Researcher: What kind of surface does this antibody Fv cover on the target, a DUF4019 domain-containing protein from Gammaproteobacteria?

Modeller: It spans helices, neighbouring strands and loops, with many aromatic and aliphatic side chains among polar ones. All structures and binding outcomes here come from computation, not measurement.

Researcher: The target sequence is: MKKLILILSLCISSVAWANPMSGSSAAQEWLNIIDAGQYGESWQKAGSFFKSQLSQNKWESILKGIRIPLGKVTSRAELSAKKYSTLPGVPDGKYLVIQFKTEFQNKKSSTETLTLSKNSGQWLPVGYFIN

The starting binder is: VH: DVQLQESGPSLVKPSQTLSLTCSVTGDSVSSNEWSWIRKFPGNRLEYMGYVALFVPPEYNPSLKSRISITRDTSKNQYYLDLNSVTTEDTATYYCANLNSGYWGQGTLVTVSA VL: DIVLTQSPATLSVTPGNSVSLSCRASQSISMFLHWYQQKSHESPRLLIKAASTLASGIPSRFSGSGSGTDFTLSINSVETEDFGMYFCQQSYSSPLTFGGGTKLEIK

A model of the two together, with the target as the first chain:
């Protein structure tokens, strides 16, 4: 009981502690938004190039179609994190592609692939794919 | 309305590279995953692979290093390259967006000397 | 690779009657089974997603059911435009695979 107000202050301060997040930490934070069903929020927190290519409404429709049938995430483990200076069909830059071994309620063996770009000086999501 | 259209040669010689183009209208190749599928004589369908924005392509292991799927967002096109073809690669080739269920009309490619 | 076995290979039906097409998976694929129609000289057309969800623009006479290994596409009151090939496709495991098809033809 005695520390509830302090806990709220510490939650706000945790954002103030962030150095530019590592790619893995940025990935985890963004996936937590998606896991909570907050698909519009995930678009709002994505990189600007991603947003220029894909509307929020379209993104929400895509994620609903993919994530709702899968059900809740029951486990997630990072498989790999690879840096790239080039990816197909996009400008050269700094990219991090992270793959996860993920279990869902309705699919026990999946691979999630998340791509981040460091265009703004911090890792922001620019791509997400399951399977 | 999303439309996909395959284009490329209808005849390729053995050992050459089969190269196909898929032109997309009504949607952006940057917004989703885009696939190549082929149908062999006898109606057997084979998923070949896909490309999506900002992720490495993923390919059917049966095609190993023979396959490359790429895209050009400025032209709103994506491509199939299949190296070292044999007569067993004779098939109707489709480009498709499997999430939305839109397919091209298909293009028959014959591999013959 | 997950094998999808469709049966029957050919189904002859008089328009107005109802039919069911079967797709069986070699292992459980949960609900990640999709149905396509392909008419002669046309591209495949998505009918059913995720076992039972009717795709946009598809008539309500089409329906899908099943989960795990056994899946069914049903067509109530077959119409003449329904004749053609029907394929199931799984998206549970890479590589994605297709069934061998069922030909629906006029009796």
């Amino acid at each position: 009981m005695k520390k509830l107000i302090l806990i709220l202050s510490l939650c706000i301060s945790s954002v103030a502690w962030a150095n530019p997040m590592s790619g893995s930490s940025a990935a985890q934070e963004w996936l937590n938004i998606i896991d909570a069903g907050q698909y519009g929020e995930s678009w709002q927190k994505a990189g600007s190039f991603f947003k220029s290519q894909l509307s929020q409404n379209k993104w929400e429709s895509i994620l609903k179609g993919i994530r709702i049938p899968l059900g809740k995430v029951t486990s997630r483990a990072e498989l790999s994190a690879k840096k790239y200076s080039t990816l197909p069909g996009v400008p050269d830059g700094k990219y991090l592609v992270i793959q996860f071994k993920t279990e869902f309620q309705n699919k026990k063996s999946s691979t999630e692939t998340l791509t981040l770009s460091k265009n703004s000086g911090q890792w922001l999501p620019v791509g997400y794919f399951i399977n | 309305d999303v439309q996909l259209q395959e284009s490329g040669p209808s005849l390729v010689k053995p050992s050459q590279t089969l190269s196909l183009t898929c032109s997309v209208t009504g949607d952006s190749v940057s917004s989703n995953e885009w696939s190549w599928i082929r149908k062999f004589p006898g109606n057997r369908l084979e998923y070949m692979g896909y490309v999506a924005l900002f992720v490495p392509p993923e390919y059917n292991p049966s095609l190993k290093s023979r396959i490359s799927i790429t895209r050009d967002t400025s032209k709103n096109q994506y491509y199939l390259d299949l190296n070292s073809v044999t007569t067993e690669d004779t098939a109707t080739y489709y480009c498709a967006n499997l999430n939305s269920g839109y397919w091209g009309q298909g293009t028959l490619v014959t591999v013959s000397a | 690779d997950i094998v999808l076995t469709q049966s029957p290979a050919t189904l002859s039906v008089t328009p107005g009657n109802s039919v069911s097409l079967s797709c069986r998976a070699s292992q459980s694929i949960s609900m990640f089974l999709h149905w396509y129609q392909q008419k002669s000289h046309e591209s495949p057309r998505l009918l059913i997603k995720a076992a039972s969800t009717l795709a946009s623009g598809i008539p309500s006479r089409f329906s899908g059911s099943g989960s795990g290994t056994d899946f069914t596409l049903s067509i109530n009151s077959v119409e003449t435009e329904d004749f053609g090939m029907y394929f199931c496709q799984q998206s549970y495991s890479s590589p994605l695979t297709f069934g061998g098809g069922t030909k629906l033809e006029i009796k």

Numbering runs sequentially along each chain. H: and L: mark the binder's heavy and light chains, and unprefixed residues are the target's. Each round is compared with the parent, the best design so far.

We begin with H:A52→V in CDR-H2. The start has no reliable pose, so the alanine's contacts are unknown. Could this weaken the interaction?

Modeller: Unlikely; it is predicted to strengthen it, and the edit is kept. H:V52 rests against F129, where its branched side chain plausibly offers the ring more nonpolar surface than alanine can.

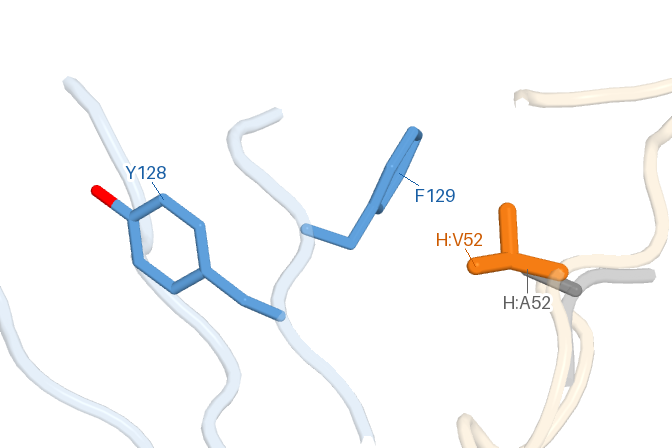
H:A52→V beside Y128 and F129, with the old side chain gray, the new one orange and target residues blue. Only one of the repeated predictions is pictured each time, with dashes for its possible hydrogen bonds; some don't hold up in repeat predictions, and the text doesn't count them.

Researcher: H:S30 in CDR-H1 touches Q53 and hydrogen-bonds to it. Does H:S30→A leave the target bound more firmly than the parent does?

Modeller: No, about as firmly in the prediction, so the parent stays. Alanine keeps the contact without the hydrogen bond, suggesting that bond adds little.

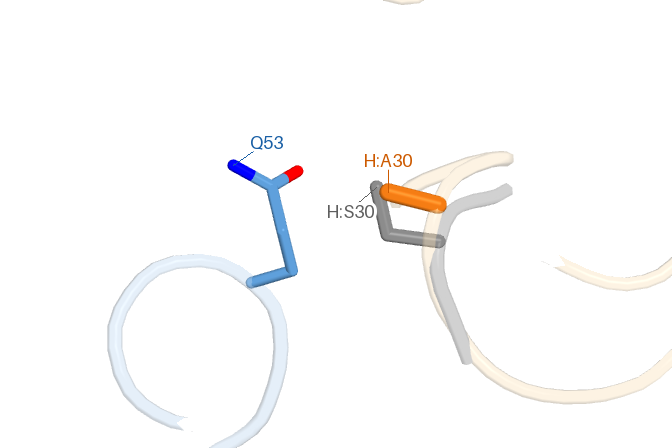
H:S30→A with Q53.

Researcher: H:N99 in CDR-H3 has no consistent contact with the target. Does H:N99→L strengthen binding?

Modeller: No, predicted binding stays about the same, and the edit is dropped. Leucine reaches the helix residue I66, a reasonable hydrophobic match that brings no clear gain in this parent.

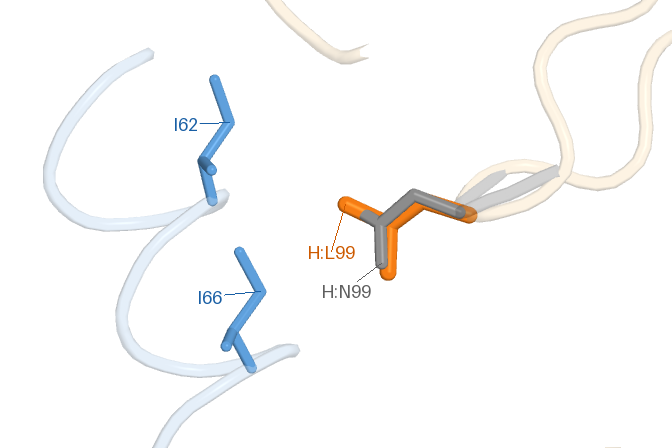
H:N99→L with I62 and I66.

Researcher: In CDR-H2, H:V55 lies against T113, G127 and F129, and H:P56 against L87 and V97. Would I regret ordering H:V55→I/H:P56→Y?

Modeller: Not really; computed binding is essentially unchanged, and neither is kept. Isoleucine has the same partners as valine. Tyrosine keeps L87 but trades V97 for Y84 and P88, perhaps an even exchange.

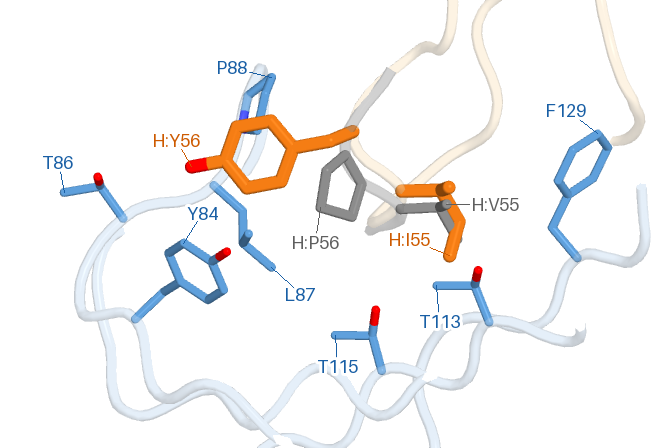
H:V55→I/H:P56→Y with Y84, L87, P88, T113 and F129.

Researcher: H:N32 in CDR-H1 touches I62. Does H:N32→Y improve complementarity?

Modeller: Yes, predicted binding improves greatly, and this becomes the parent. Tyrosine packs against I62, I66 and F129 and hydrogen-bonds to the backbone of I130, although H:L53 loses V90. The ring probably fills hydrophobic space between helix and strand that asparagine cannot, while its hydroxyl finds a polar partner.

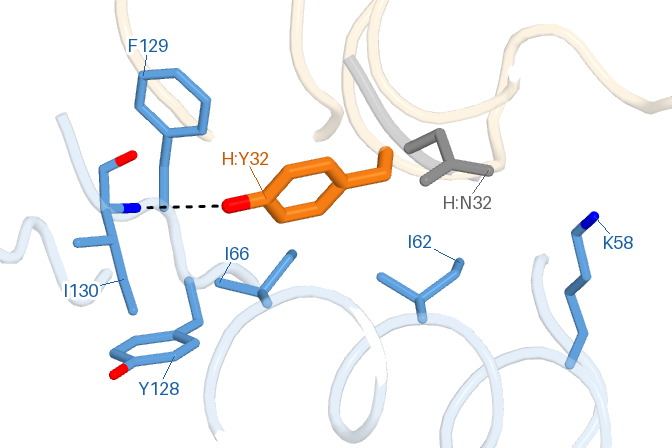
H:N32→Y with I62, I66, F129 and I130.

Researcher: L:M31 in CDR-L1 sits against P69. What's the binding outcome of L:M31→I?

Modeller: No meaningful shift is predicted, so methionine stays. The shorter isoleucine only grazes P69, which suggests this contact matters little.

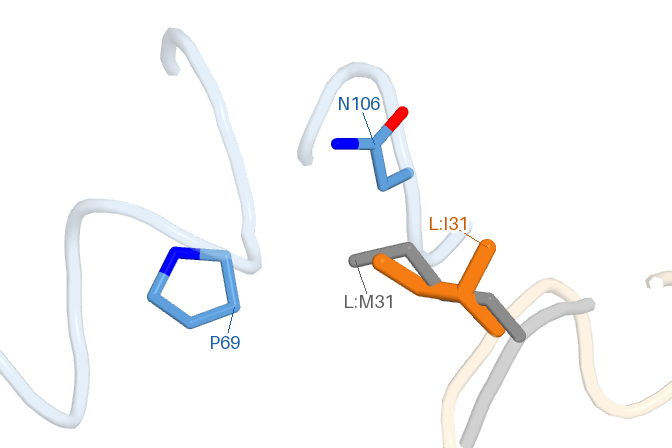
L:M31→I with P69 and N106.

Researcher: H:E58 in CDR-H2 hydrogen-bonds to N131, while H:S100 in CDR-H3 makes no lasting contact. Could H:E58→K/H:S100→F weaken the interaction?

Modeller: Yes, it likely weakens it according to the prediction, and both are discarded. Lysine loses the bond to N131, and phenylalanine lands on I62. H:Y32 gives up I66, F129 and its backbone hydrogen bond, and new contacts from H:Y32 to K58 and H:S31 to L54 apparently don't compensate. The added ring may displace the tyrosine, but the two edits can't be separated.

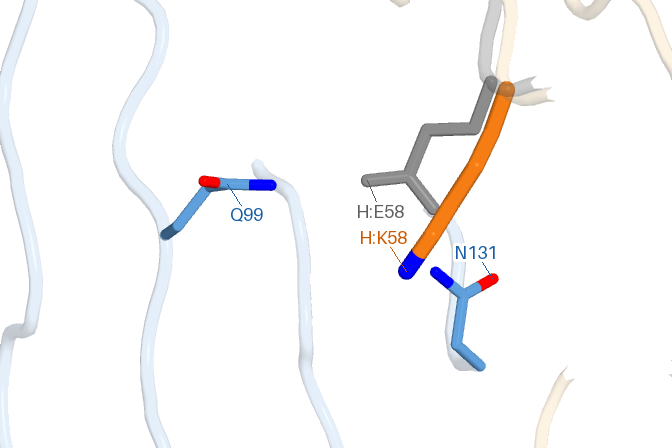
H:E58→K with Q99 and N131.

Researcher: H:V55 now contacts T113, G127, Y128 and F129, and H:N99 just brushes I66. I'm curious whether H:V55→I/H:N99→L holds the target more firmly than the parent.

Modeller: Yes, more firmly in the model, and both carry forward. Isoleucine covers the same strand residues, leucine meets I62, and H:S31 picks up K58. Both edits appeared in neutral rounds earlier. Their extra nonpolar surface may pay off only together, or only with H:Y32 present, so neither gets sole credit.

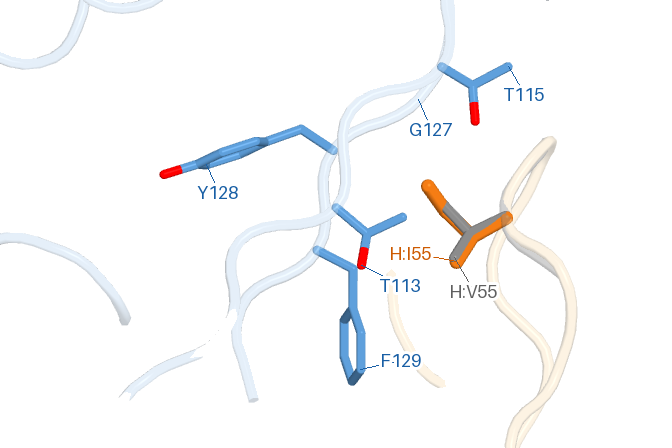
H:V55→I with T113, G127, Y128 and F129.

Researcher: L:F32 in CDR-L1 touches P69, L70, N106 and K107. Does L:F32→I strengthen binding?

Modeller: No, predicted binding gets weaker, so phenylalanine stays. Isoleucine retains only K107, though H:L99 gains G65. The broad ring seems to bridge the helix and loop in a way that a smaller hydrophobic side chain cannot.

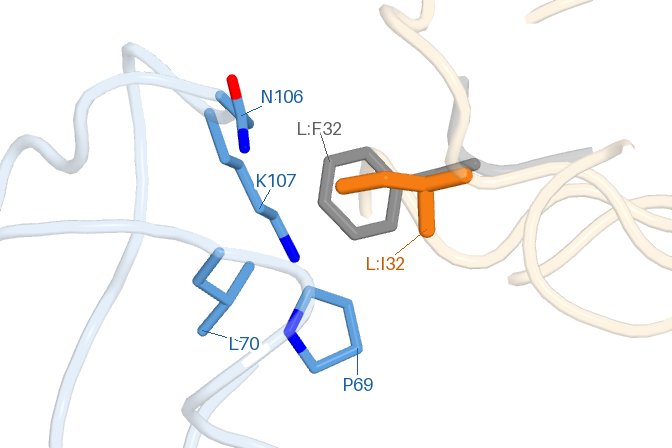
L:F32→I with P69, L70, N106 and K107.

Researcher: In CDR-H1, H:D27 forms a salt bridge with K58, and H:S30 hydrogen-bonds to Q53. In CDR-L3, L:Y92 lies against K107 and bonds to it through its backbone. Is H:D27→N/H:S30→T/L:Y92→G something I'd regret ordering?

Modeller: No, it is expected to improve binding, and all three enter the parent. H:N27 and L:G92 hardly reach their lysines, H:T30 has no stable contact, and H:S31 leaves K58. Those losses don't explain a gain. However, H:Y32 exchanges I66 for L54 and W59, and its hydrogen bond moves from the backbone of I130 to that of Y128. A better-seated tyrosine may be the reason, but no single edit can be credited.

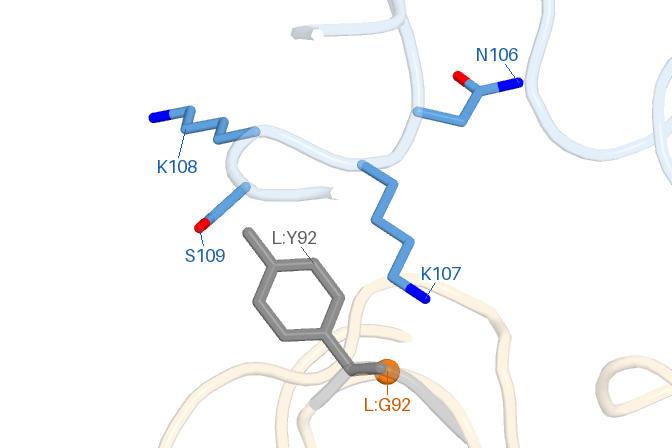
L:Y92→G with N106, K107 and K108.

Researcher: H:Y32 now packs against L54, W59, I62 and F129 while bonding to Y128, and H:P56 touches Y84, L87 and V97. Does H:Y32→F/H:P56→T improve complementarity?

Modeller: No, modelled binding worsens sharply, and the parent stands. Phenylalanine keeps the packing but has no hydroxyl for the Y128 backbone. Threonine holds only Y84. H:V51 and the framework residue H:R71 also lose P88, and H:I55 loses F129. The missing hydrogen bond, a CDR-H2 loosened without its proline, or both could be responsible.

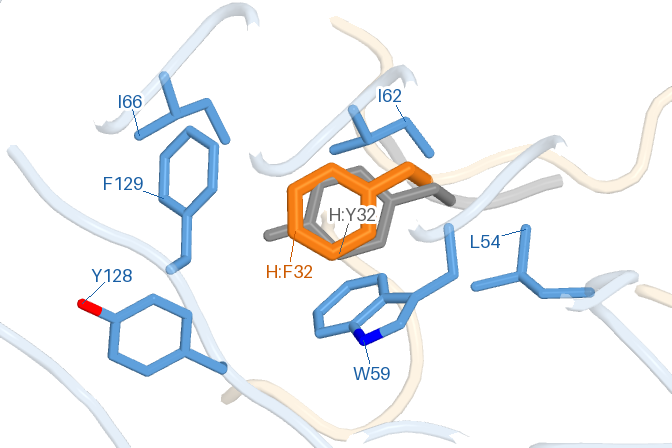
H:Y32→F with L54, W59, I62, Y128 and F129.

Researcher: L:F32 still spans P69, L70, N106 and K107. What's the binding outcome of L:F32→N?

Modeller: A predicted reduction, so it isn't adopted. Asparagine hydrogen-bonds to the backbone of N106 but gives up the ring's packing, while L:M31 loses P69 and the framework residue H:T73 loses G89. As with isoleucine, the likely problem is too little surface to span the site.

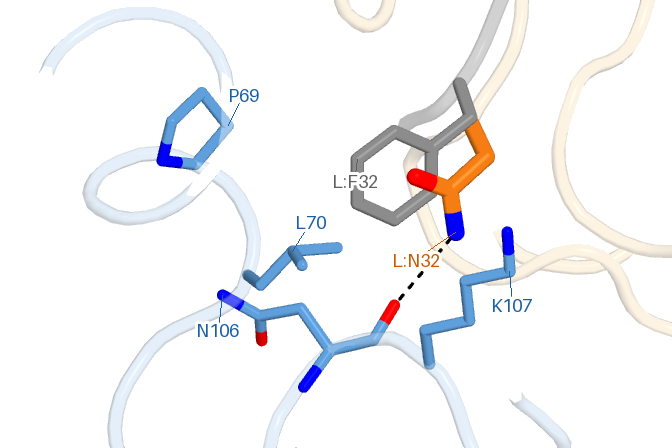
L:F32→N with P69, L70, N106 and K107.

Researcher: Take H:Y32 again, among L54, W59, I62 and F129 and bonded to Y128. Could H:Y32→D weaken the interaction?

Modeller: Yes, the predicted loss is large, and tyrosine stays. Aspartate only skims W59, I62 and Y128. H:Y50 loses its hydrogen bond to N131, H:V51 loses P88, and H:L53 trades F50 for V90. A short, charged side chain probably leaves this hydrophobic pocket unfilled and is costly to shield from water.

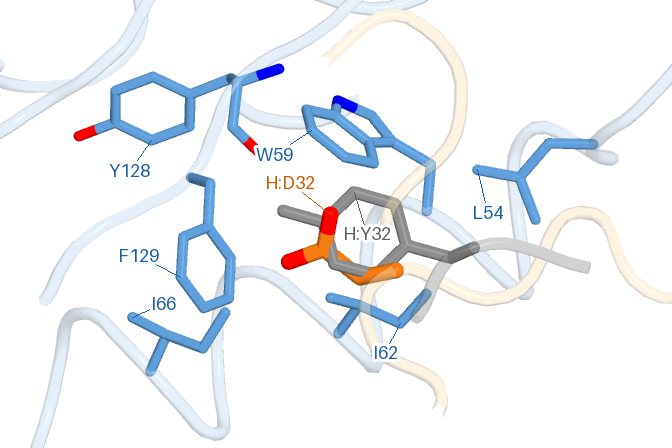
H:Y32→D with L54, W59, I62, Y128 and F129.

Researcher: L:S30 in CDR-L1 hydrogen-bonds to the backbone of N106. Does L:S30→G leave the target more firmly bound?

Modeller: No, about as firmly by the prediction, so serine remains. Glycine makes no steady contact, implying that this bond is dispensable.

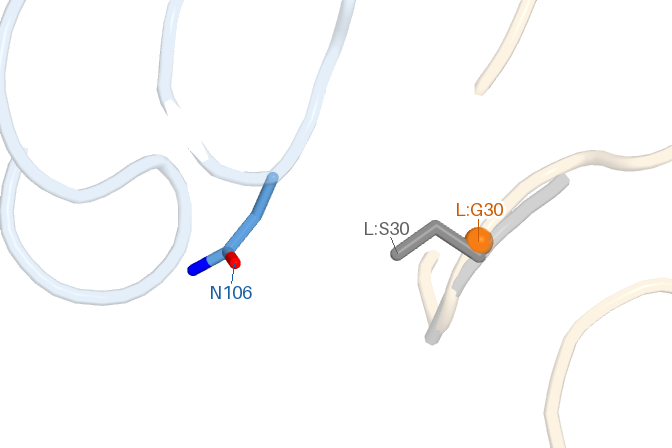
L:S30→G with N106.

Researcher: Which design comes out best overall?

Modeller: The one carrying H:D27→N/H:S30→T/H:N32→Y/H:A52→V/H:V55→I/H:N99→L/L:Y92→G. It has a confidently modelled interface and is predicted to bind far better than the start.

Its sequence is: VH: DVQLQESGPSLVKPSQTLSLTCSVTGNSVTSYEWSWIRKFPGNRLEYMGYVVLFIPPEYNPSLKSRISITRDTSKNQYYLDLNSVTTEDTATYYCANLLSGYWGQGTLVTVSA VL: DIVLTQSPATLSVTPGNSVSLSCRASQSISMFLHWYQQKSHESPRLLIKAASTLASGIPSRFSGSGSGTDFTLSINSVETEDFGMYFCQQSGSSPLTFGGGTKLEIK

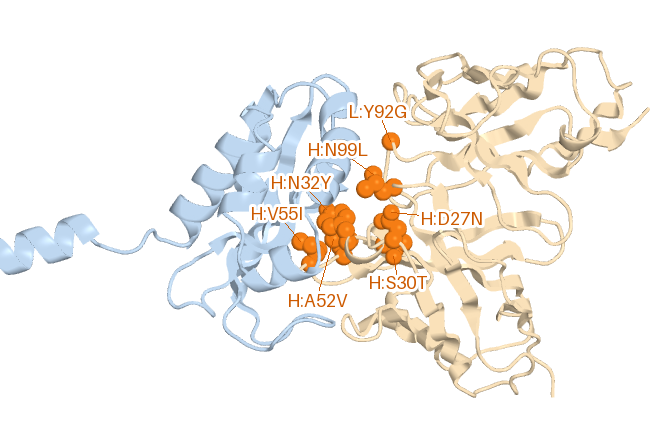
The whole final complex, with the target pale blue, the binder pale orange and side chains that differ from the start as orange spheres.

Researcher: So what does this target want from a binder?

Modeller: The predictions favor hydrophobic packing across its helices and strands. The clearest preference is tyrosine at H:32, with its ring among L54, W59, I62 and F129 and a hydrogen bond to the target's backbone. They also favor a broad aromatic side chain at L:32, linking P69 and L70 to N106 and K107.

CDR-H2 supplies much of the rest, with branched nonpolar residues at H:52 and H:55 against F129, and H:P56 against Y84, L87 and V97. H:L53 and H:F54 cover the patch around F50, though neither is varied here. Leucine at H:99 suits the helix face at I62 and I66, but its gain appears only alongside another edit.

The predictions argue against small polar or charged residues at H:32 and smaller side chains at L:32. The pairs H:E58→K/H:S100→F and H:Y32→F/H:P56→T are also best avoided, although blame within each is unresolved. The side-chain hydrogen bonds from H:30 and L:30 look optional, so the predictions favor keeping the aromatic anchors well seated over preserving every polar contact.